Mutating a nanobody against an Asp23/Gls24 family protein

The target is an Asp23/Gls24 family envelope stress response protein from Pseudonocardia.

Target sequence: MTEVRYHVGERLLARLAARHARQVPGVAGLHPAGATARVEGGSAEVALAIVTRLGYNCRDVAVAVQRAVGGALTRYTGLDVRVRVTITDVLLD

Starting nanobody, numbered sequentially along the chain: DVQLQESGGGLVQAGGSLRLSCAASGSTSSIILRGWWRQAPGKEREFVARITSSGDIGLADSVKGRFTISIDSAENTLALQMNRLKPEDTAVYYCFALSSSMYWGQGTQVTVSS

This is the structural model for those sequences.
Amino acid sequence: MTEVRYHVGERLLARLAARHARQVPGVAGLHPAGATARVEGGSAEVALAIVTRLGYNCRDVAVAVQRAVGGALTRYTGLDVRVRVTITDVLLD
Amino acid sequence: DVQLQESGGGLVQAGGSLRLSCAASGSTSSIILRGWWRQAPGKEREFVARITSSGDIGLADSVKGRFTISIDSAENTLALQMNRLKPEDTAVYYCFALSSSMYWGQGTQVTVSS
Repeated sequence: MTEVRYHVGERLLARLAARHARQVPGVAGLHPAGATARVEGGSAEVALAIVTRLGYNCRDVAVAVQRAVGGALTRYTGLDVRVRVTITDVLLD
Repeated sequence: DVQLQESGGGLVQAGGSLRLSCAASGSTSSIILRGWWRQAPGKEREFVARITSSGDIGLADSVKGRFTISIDSAENTLALQMNRLKPEDTAVYYCFALSSSMYWGQGTQVTVSS
């Protein structure tokens, strides 16, 4: 196995995760390079760094992102998906 | 690119067994996960089983204890052994591979009569 080949599949998962995260109400966007994924064994570790919109509870947005992304990627892959969400900024306006 | 071809579907009575095969060709060394999904008439496509490049196996709850997934690396062939089949297992079964994209086979029909 080569590390390069695994990076390609992990980038696909990260892009799918970012797409689903952006669809959650209260997410204004992602930090640049703010979506990563790593597959090891039967698990996928997904990290998302998001920017939230003013007027939303940040914790509620983070939980919603975890649920939406985790659910979608589990359905696509059958892996045990763990999602970590970090809020890096709040978009004012 | 990855090409996937399923075989082994058919008609079987409840309680019977079938073995599905999926031959993979193309850039197969980059595949990090392979598996089987199924779609029954009028339903969404659902996960059945997968095996990772490290050999870790996952199965949907509805098939645990009845289905076994394996890979023959010498022939680059993914297999699904389906035992104790039930009418609710009736579906089109799709081979799936995760690599640079999500690759799908054309599907093979499995019909389980009561």

All structures and outcomes here are computed predictions, untested by experiment.

1. Ile32Leu changes a CDR1 residue that rests against the target's Tyr6, Gly9 and Val39. The mutant is predicted to perform far better than the starting design and becomes the current lead. Leucine keeps the same partners, and the binder's Leu98 now also reaches Gly9. Moving the branch one carbon away from the backbone probably lets the side chain settle more closely against the target helix.

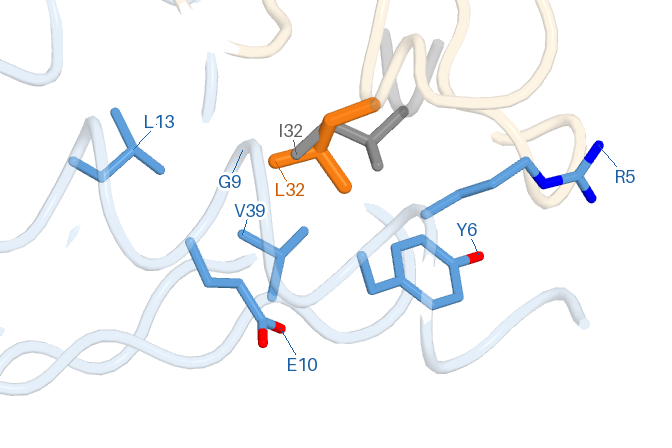
Ile32Leu near the target's Tyr6, Gly9 and Val39, with the old side chain gray, the new one orange and target residues blue. Only one of the repeated predictions is pictured each time, with dashes for its possible hydrogen bonds; only those that persist from model to model count as bonds in the text.

2. Ser29Asp alters a CDR1 serine that only grazes the target's Arg5. This variant is likely to bind about as well as the current lead, which stays. The aspartate also just brushes Arg5, so the opposite charges apparently yield no useful salt bridge.

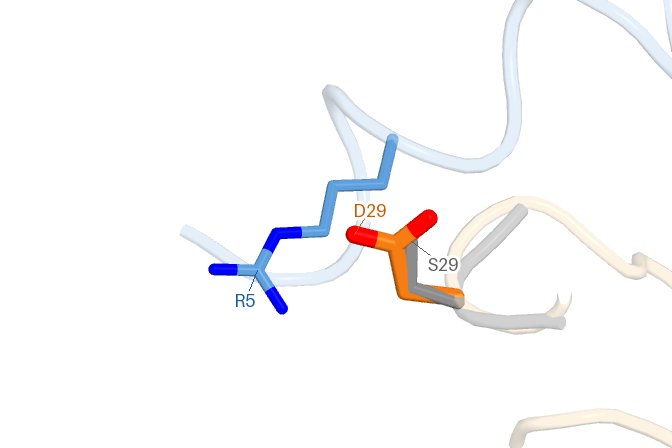
Ser29Asp beside the target's Arg5.

3. Arg50Lys replaces a CDR2 arginine that lies against the target's Gly78 and Leu79 and hydrogen-bonds to the Gly78 backbone. With this mutation, predicted binding is far worse, and the complex can no longer be modelled reliably. Lysine keeps the charge, so the loop probably needs arginine's reach and flat, hydrogen-bonding guanidinium group.

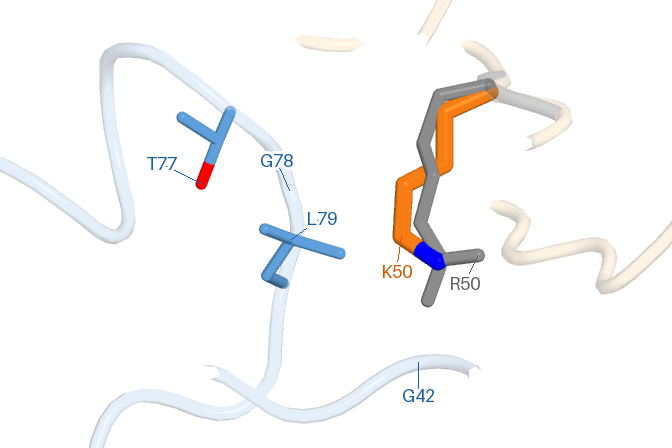
Arg50Lys overlaid on the earlier pose, near the target's Gly78 and Leu79.

4. Phe96Leu/Ser100Ala changes two CDR3 residues with marginal contacts, Phe96 to the target's Tyr76 and Ser100 to its Val8, Leu12 and Arg15. The pair is predicted to outperform the current lead and takes its place. Leu96 remains peripheral, while Ala100 sits against Val8. Elsewhere in the binder, Asp56 gains a hydrogen bond to the target's Gly42 backbone, and Leu98 loses the target's Leu13. Closer contact with Val8 may help, but neither mutation is tested alone.

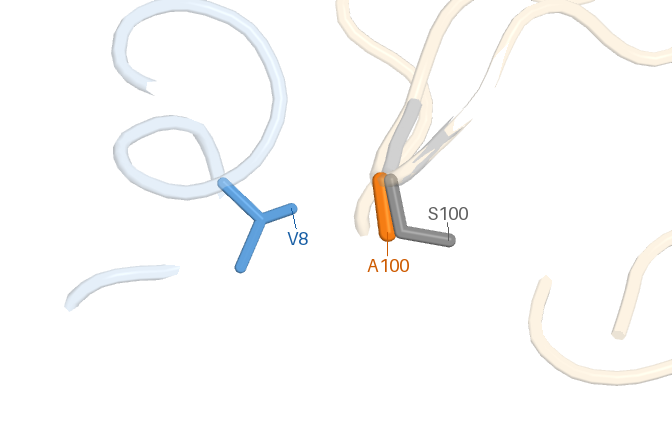
Ser100Ala beside the target's Val8.

5. Met102Phe replaces a CDR3 methionine that leans on the target's Tyr76. The variant is expected to bind about as avidly as the current lead and is not kept. The ring retains Tyr76 and adds the target's Leu12 and Leu16. That looks like a good hydrophobic match, and the contacts do not explain why it brings no gain.

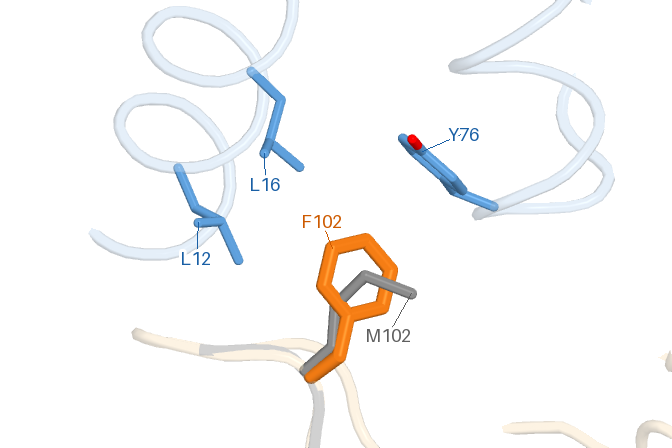
Met102Phe with the target's Leu12, Leu16 and Tyr76.

6. Ala100Asp puts a charge on the CDR3 residue lying against the target's Val8. The binder is predicted to bind equally well, so alanine stays. Asp100 keeps the Val8 contact and adds a backbone-mediated hydrogen bond with the target's Arg15. The position is probably exposed enough to accommodate a charge.

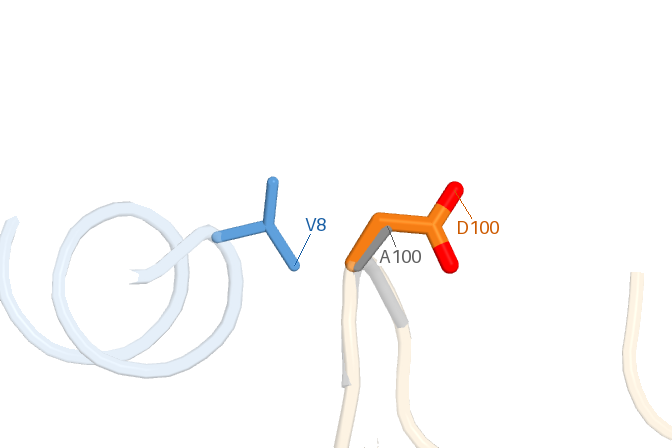
Ala100Asp beside the target's Val8.

7. Leu32Thr shortens the CDR1 side chain that covers the target's Tyr6, Gly9 and Val39. Its computed performance is worse than the current lead's, and leucine stays. Threonine holds only Val39. It branches next to the backbone, as isoleucine does, and is smaller and more polar, so it probably fills this hydrophobic site poorly.

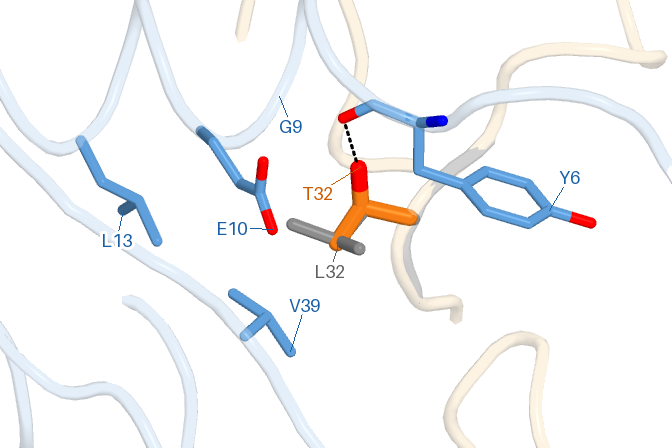
Leu32Thr near the target's Tyr6, Gly9 and Val39.

8. Ile31His/Ser99Asn changes two lightly engaged residues: Ile31 in CDR1 skims the target's Tyr6, and Ser99 in CDR3 its Val8, Gly9 and Leu12. The variant is likely to bind far less avidly than the current lead and is dropped. His31 makes no consistent contact, and Asn99 remains marginal. The binder's Leu32 loses Tyr6, and its Asp56 loses the hydrogen bond to Gly42. Either mutation may be unsettling the neighboring interface.

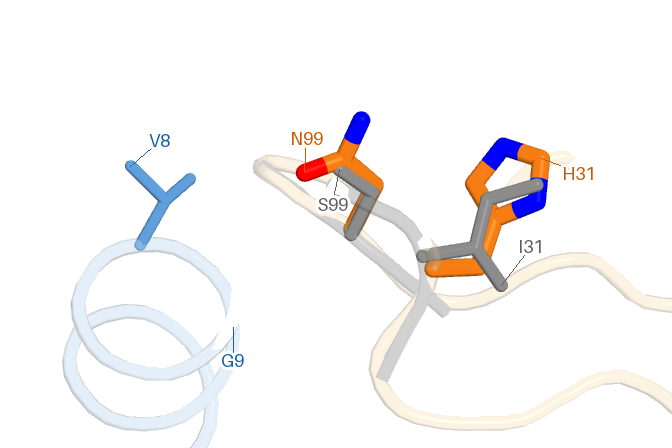
Ile31His/Ser99Asn with the target's Val8 and Gly9.

9. Ser29Trp/Met102Val enlarges the CDR1 serine at the fringe of the target's Arg5 and Tyr6, and shortens the CDR3 methionine on its Tyr76. Together they make predicted binding far worse and are discarded. Trp29 lies against Arg5, but Val102 gives up Tyr76 and scarcely reaches the target's Leu12. Since methionine and phenylalanine both reach Tyr76, losing it is a plausible cause, though the tryptophan could also be responsible.

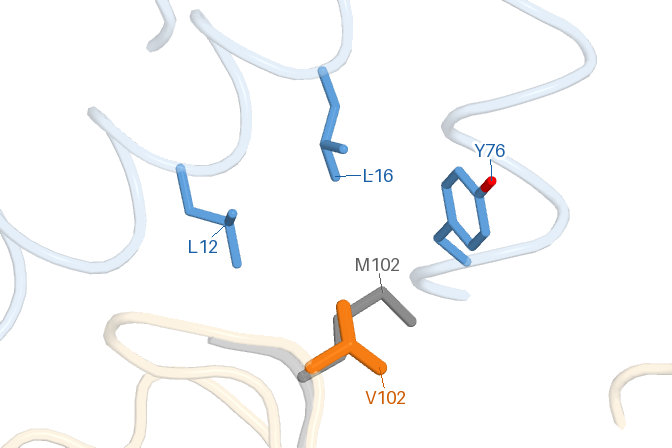
Met102Val with the target's Leu12, Leu16 and Tyr76.

10. Ile31Thr/Leu33Asp makes two CDR1 residues polar. Ile31 grazes the target's Tyr6, while Leu33 nestles against its Thr77 and Leu79. This form is predicted to perform far worse than the current lead and is set aside, with no dependable model of the complex. Burying a carboxylate against Leu79 would be costly, although Thr31 may contribute.

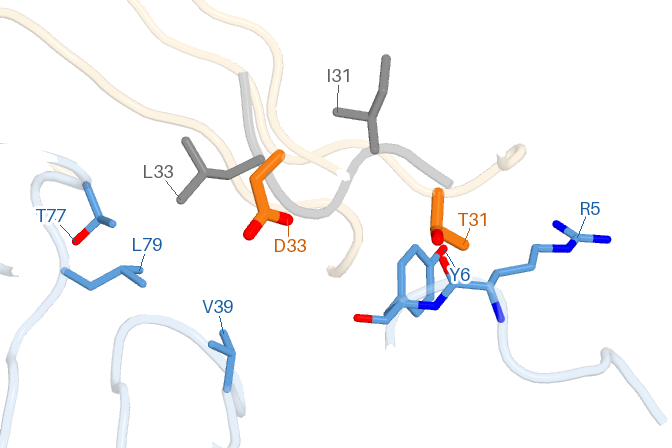
Ile31Thr/Leu33Asp overlaid on the earlier pose, near the target's Tyr6, Thr77 and Leu79.

11. Ser30Lys/Thr52Ala replaces a CDR1 serine hydrogen-bonded to the target's Arg5 backbone and a CDR2 threonine in light contact with its Gly41 and Leu79. The variant is expected to bind far less avidly than the current lead, which stays. Its placement on the target is uncertain. Lysine might be repelled by Arg5, or Thr52 might support the shape of CDR2; the pair cannot distinguish these.

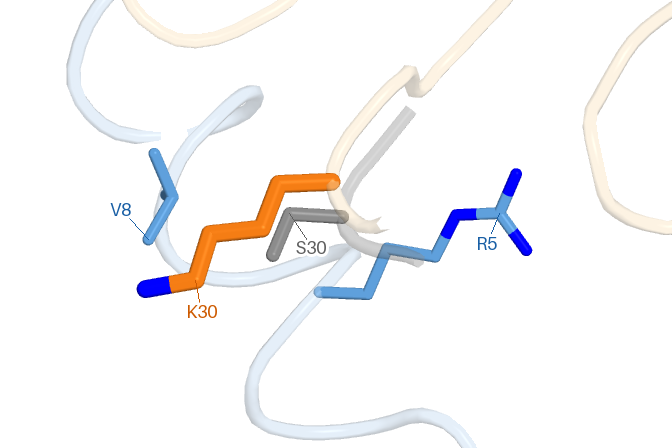
Ser30Lys near the target's Arg5 and Val8.

12. Leu33Thr/Arg50Asn shortens the CDR1 leucine on the target's Thr77 and Leu79 and the CDR2 arginine on its Gly78 and Leu79. Predicted binding becomes far worse, no convincing complex emerges, and the pair is dropped. Both replacements probably fall short of this stretch of the target. Given the lysine result, losing Arg50 could suffice, so the cost of Thr33 is unknown.

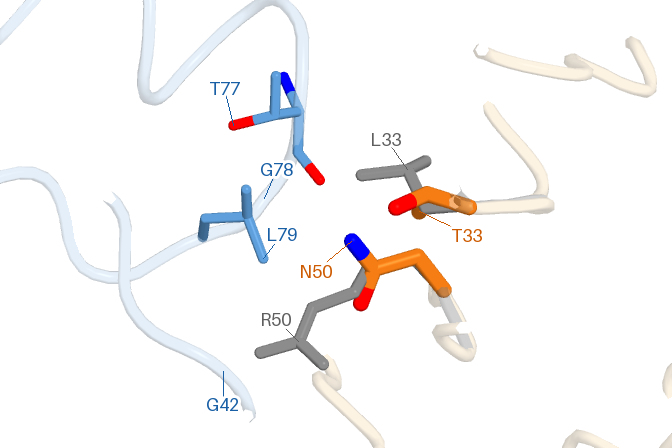
Leu33Thr/Arg50Asn overlaid on the earlier pose, near the target's Thr77, Gly78 and Leu79.

13. Ser29Gln lengthens the CDR1 residue that skirts the target's Arg5 and Tyr6. It is modelled as performing on a par with the current lead and is not adopted. Glutamine makes the same faint contacts. As with aspartate, the polar side chain probably faces mostly solvent.

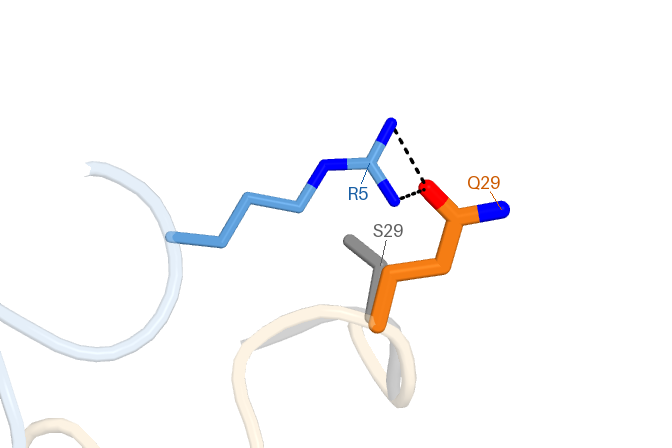
Ser29Gln beside the target's Arg5.

14. Ser30Asp/Ser54Thr changes the CDR1 serine bonded to the target's Arg5 backbone and a CDR2 serine that just reaches its Gly41. The variant is likely to bind about as well as the current lead, which is retained. Asp30 loses the hydrogen bond and merely brushes the target's Val8, Thr54 stays marginal, and the binder's Ser53 leaves Tyr6. The Ser30 bond thus seems dispensable, and its loss alone is unlikely to explain design 11.

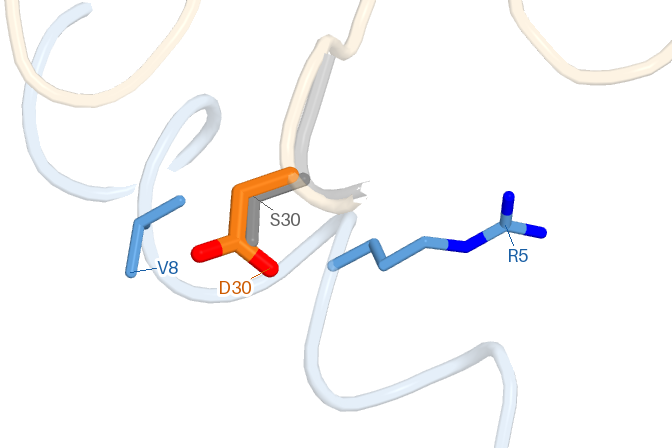
Ser30Asp near the target's Arg5 and Val8.

15. Leu98Tyr enlarges the CDR3 residue seated on the target's Gly9 and Leu12. The binder is predicted to bind far worse, and leucine stays. Yet tyrosine keeps both partners, adds the target's Leu13, and hydrogen-bonds to the backbone of Gly9 and Leu13. These contacts do not explain the loss; perhaps the ring crowds the helix, or its hydroxyl is costly to bury.

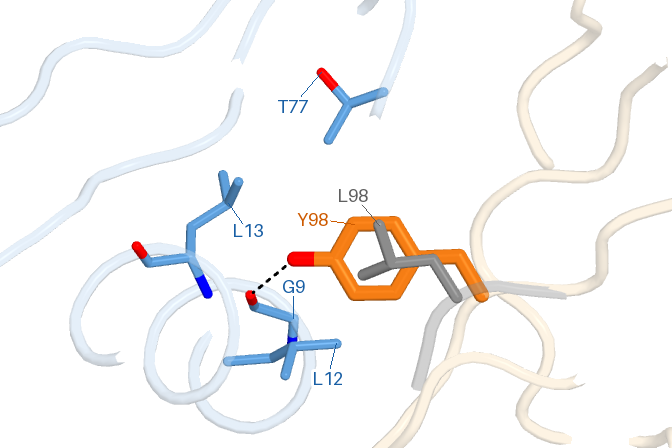
Leu98Tyr with the target's Gly9, Leu12 and Leu13.

16. Leu32Ile/Thr52Arg restores the original CDR1 residue against the target's Tyr6, Gly9 and Val39, and enlarges the CDR2 threonine bordering its Gly41 and Leu79. Computed performance falls far below the current lead's, and the pair is not kept. No binding mode is reliably predicted. Design 1 already shows that isoleucine is much less favorable, but it does allow a modelled complex, so arginine may add a clash.

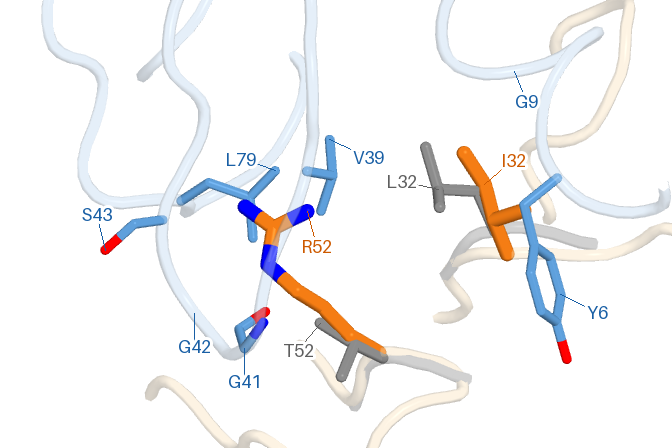
Leu32Ile/Thr52Arg overlaid on the earlier pose, near the target's Tyr6, Gly9, Val39, Gly41 and Leu79.

17. Ser30Tyr/Leu98Gln replaces the CDR1 serine at the target's Arg5 backbone and the CDR3 leucine on its Gly9 and Leu12. This variant is likely to bind far less avidly than the current lead, which stays, and its position on the target is unresolved. Glutamine, like tyrosine before it, brings a polar group to a hydrophobic patch, though the bulk of Tyr30 may also matter.

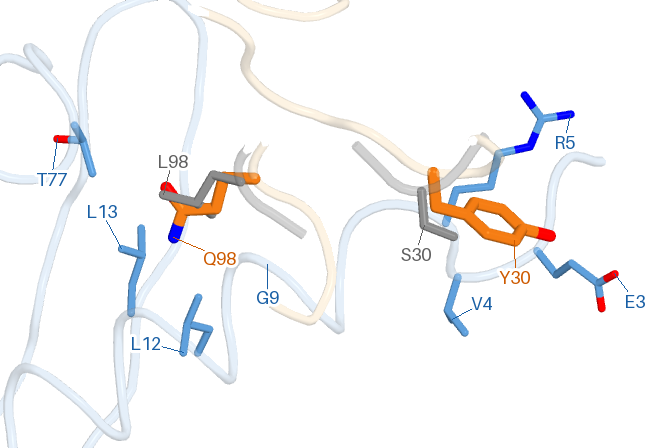
Ser30Tyr/Leu98Gln overlaid on the earlier pose, near the target's Arg5, Gly9 and Leu12.

The best design overall is design 4, carrying Ile32Leu/Phe96Leu/Ser100Ala. It is predicted to bind far better than the starting nanobody, with a confidently modelled interface.

Final sequence: DVQLQESGGGLVQAGGSLRLSCAASGSTSSILLRGWWRQAPGKEREFVARITSSGDIGLADSVKGRFTISIDSAENTLALQMNRLKPEDTAVYYCLALSASMYWGQGTQVTVSS

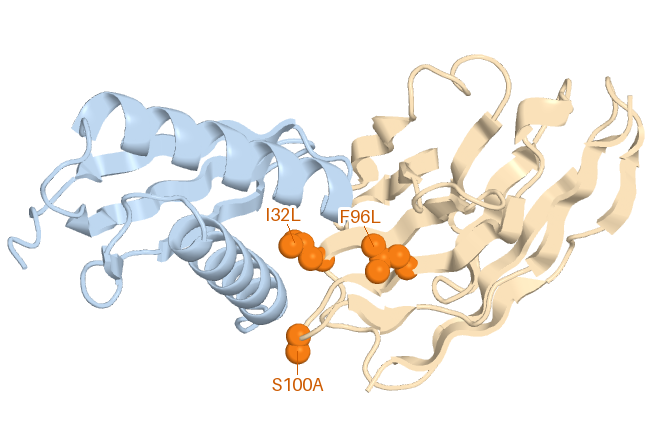
The final complex, with the target pale blue, the binder pale orange and the side chains that differ from the start as orange spheres.

For this target, the predictions favor well-fitted hydrophobic side chains: leucine at binder position 32 against the target's Tyr6, Gly9 and Val39, and leucine at 98 against its Gly9 and Leu12. They also favor arginine at 50 to engage the target's Gly78 backbone, where charge alone is insufficient. The binder's Leu33 on the target's Thr77 and Leu79 looks worth keeping, though it changes only in pairs, and position 102 seems to need a hydrophobic residue long enough to reach the target's Tyr76. The binder's Trp37, Phe47 and Asp56 contact the target's Arg75 to Thr77, Gly78, and Gly41 and Gly42 respectively, but are never varied.

Binder positions 29, 30, 54 and 100 tolerate the modest polar substitutions tried, without predicted gain. The predictions argue against β-branched residues at 32, lysine at 50 and tyrosine at 98. With less certainty, they also discourage polar residues at 31 and 33, bulky ones at 29 and 30, and changes to Thr52. Additional contacts alone do not reliably improve predicted binding here.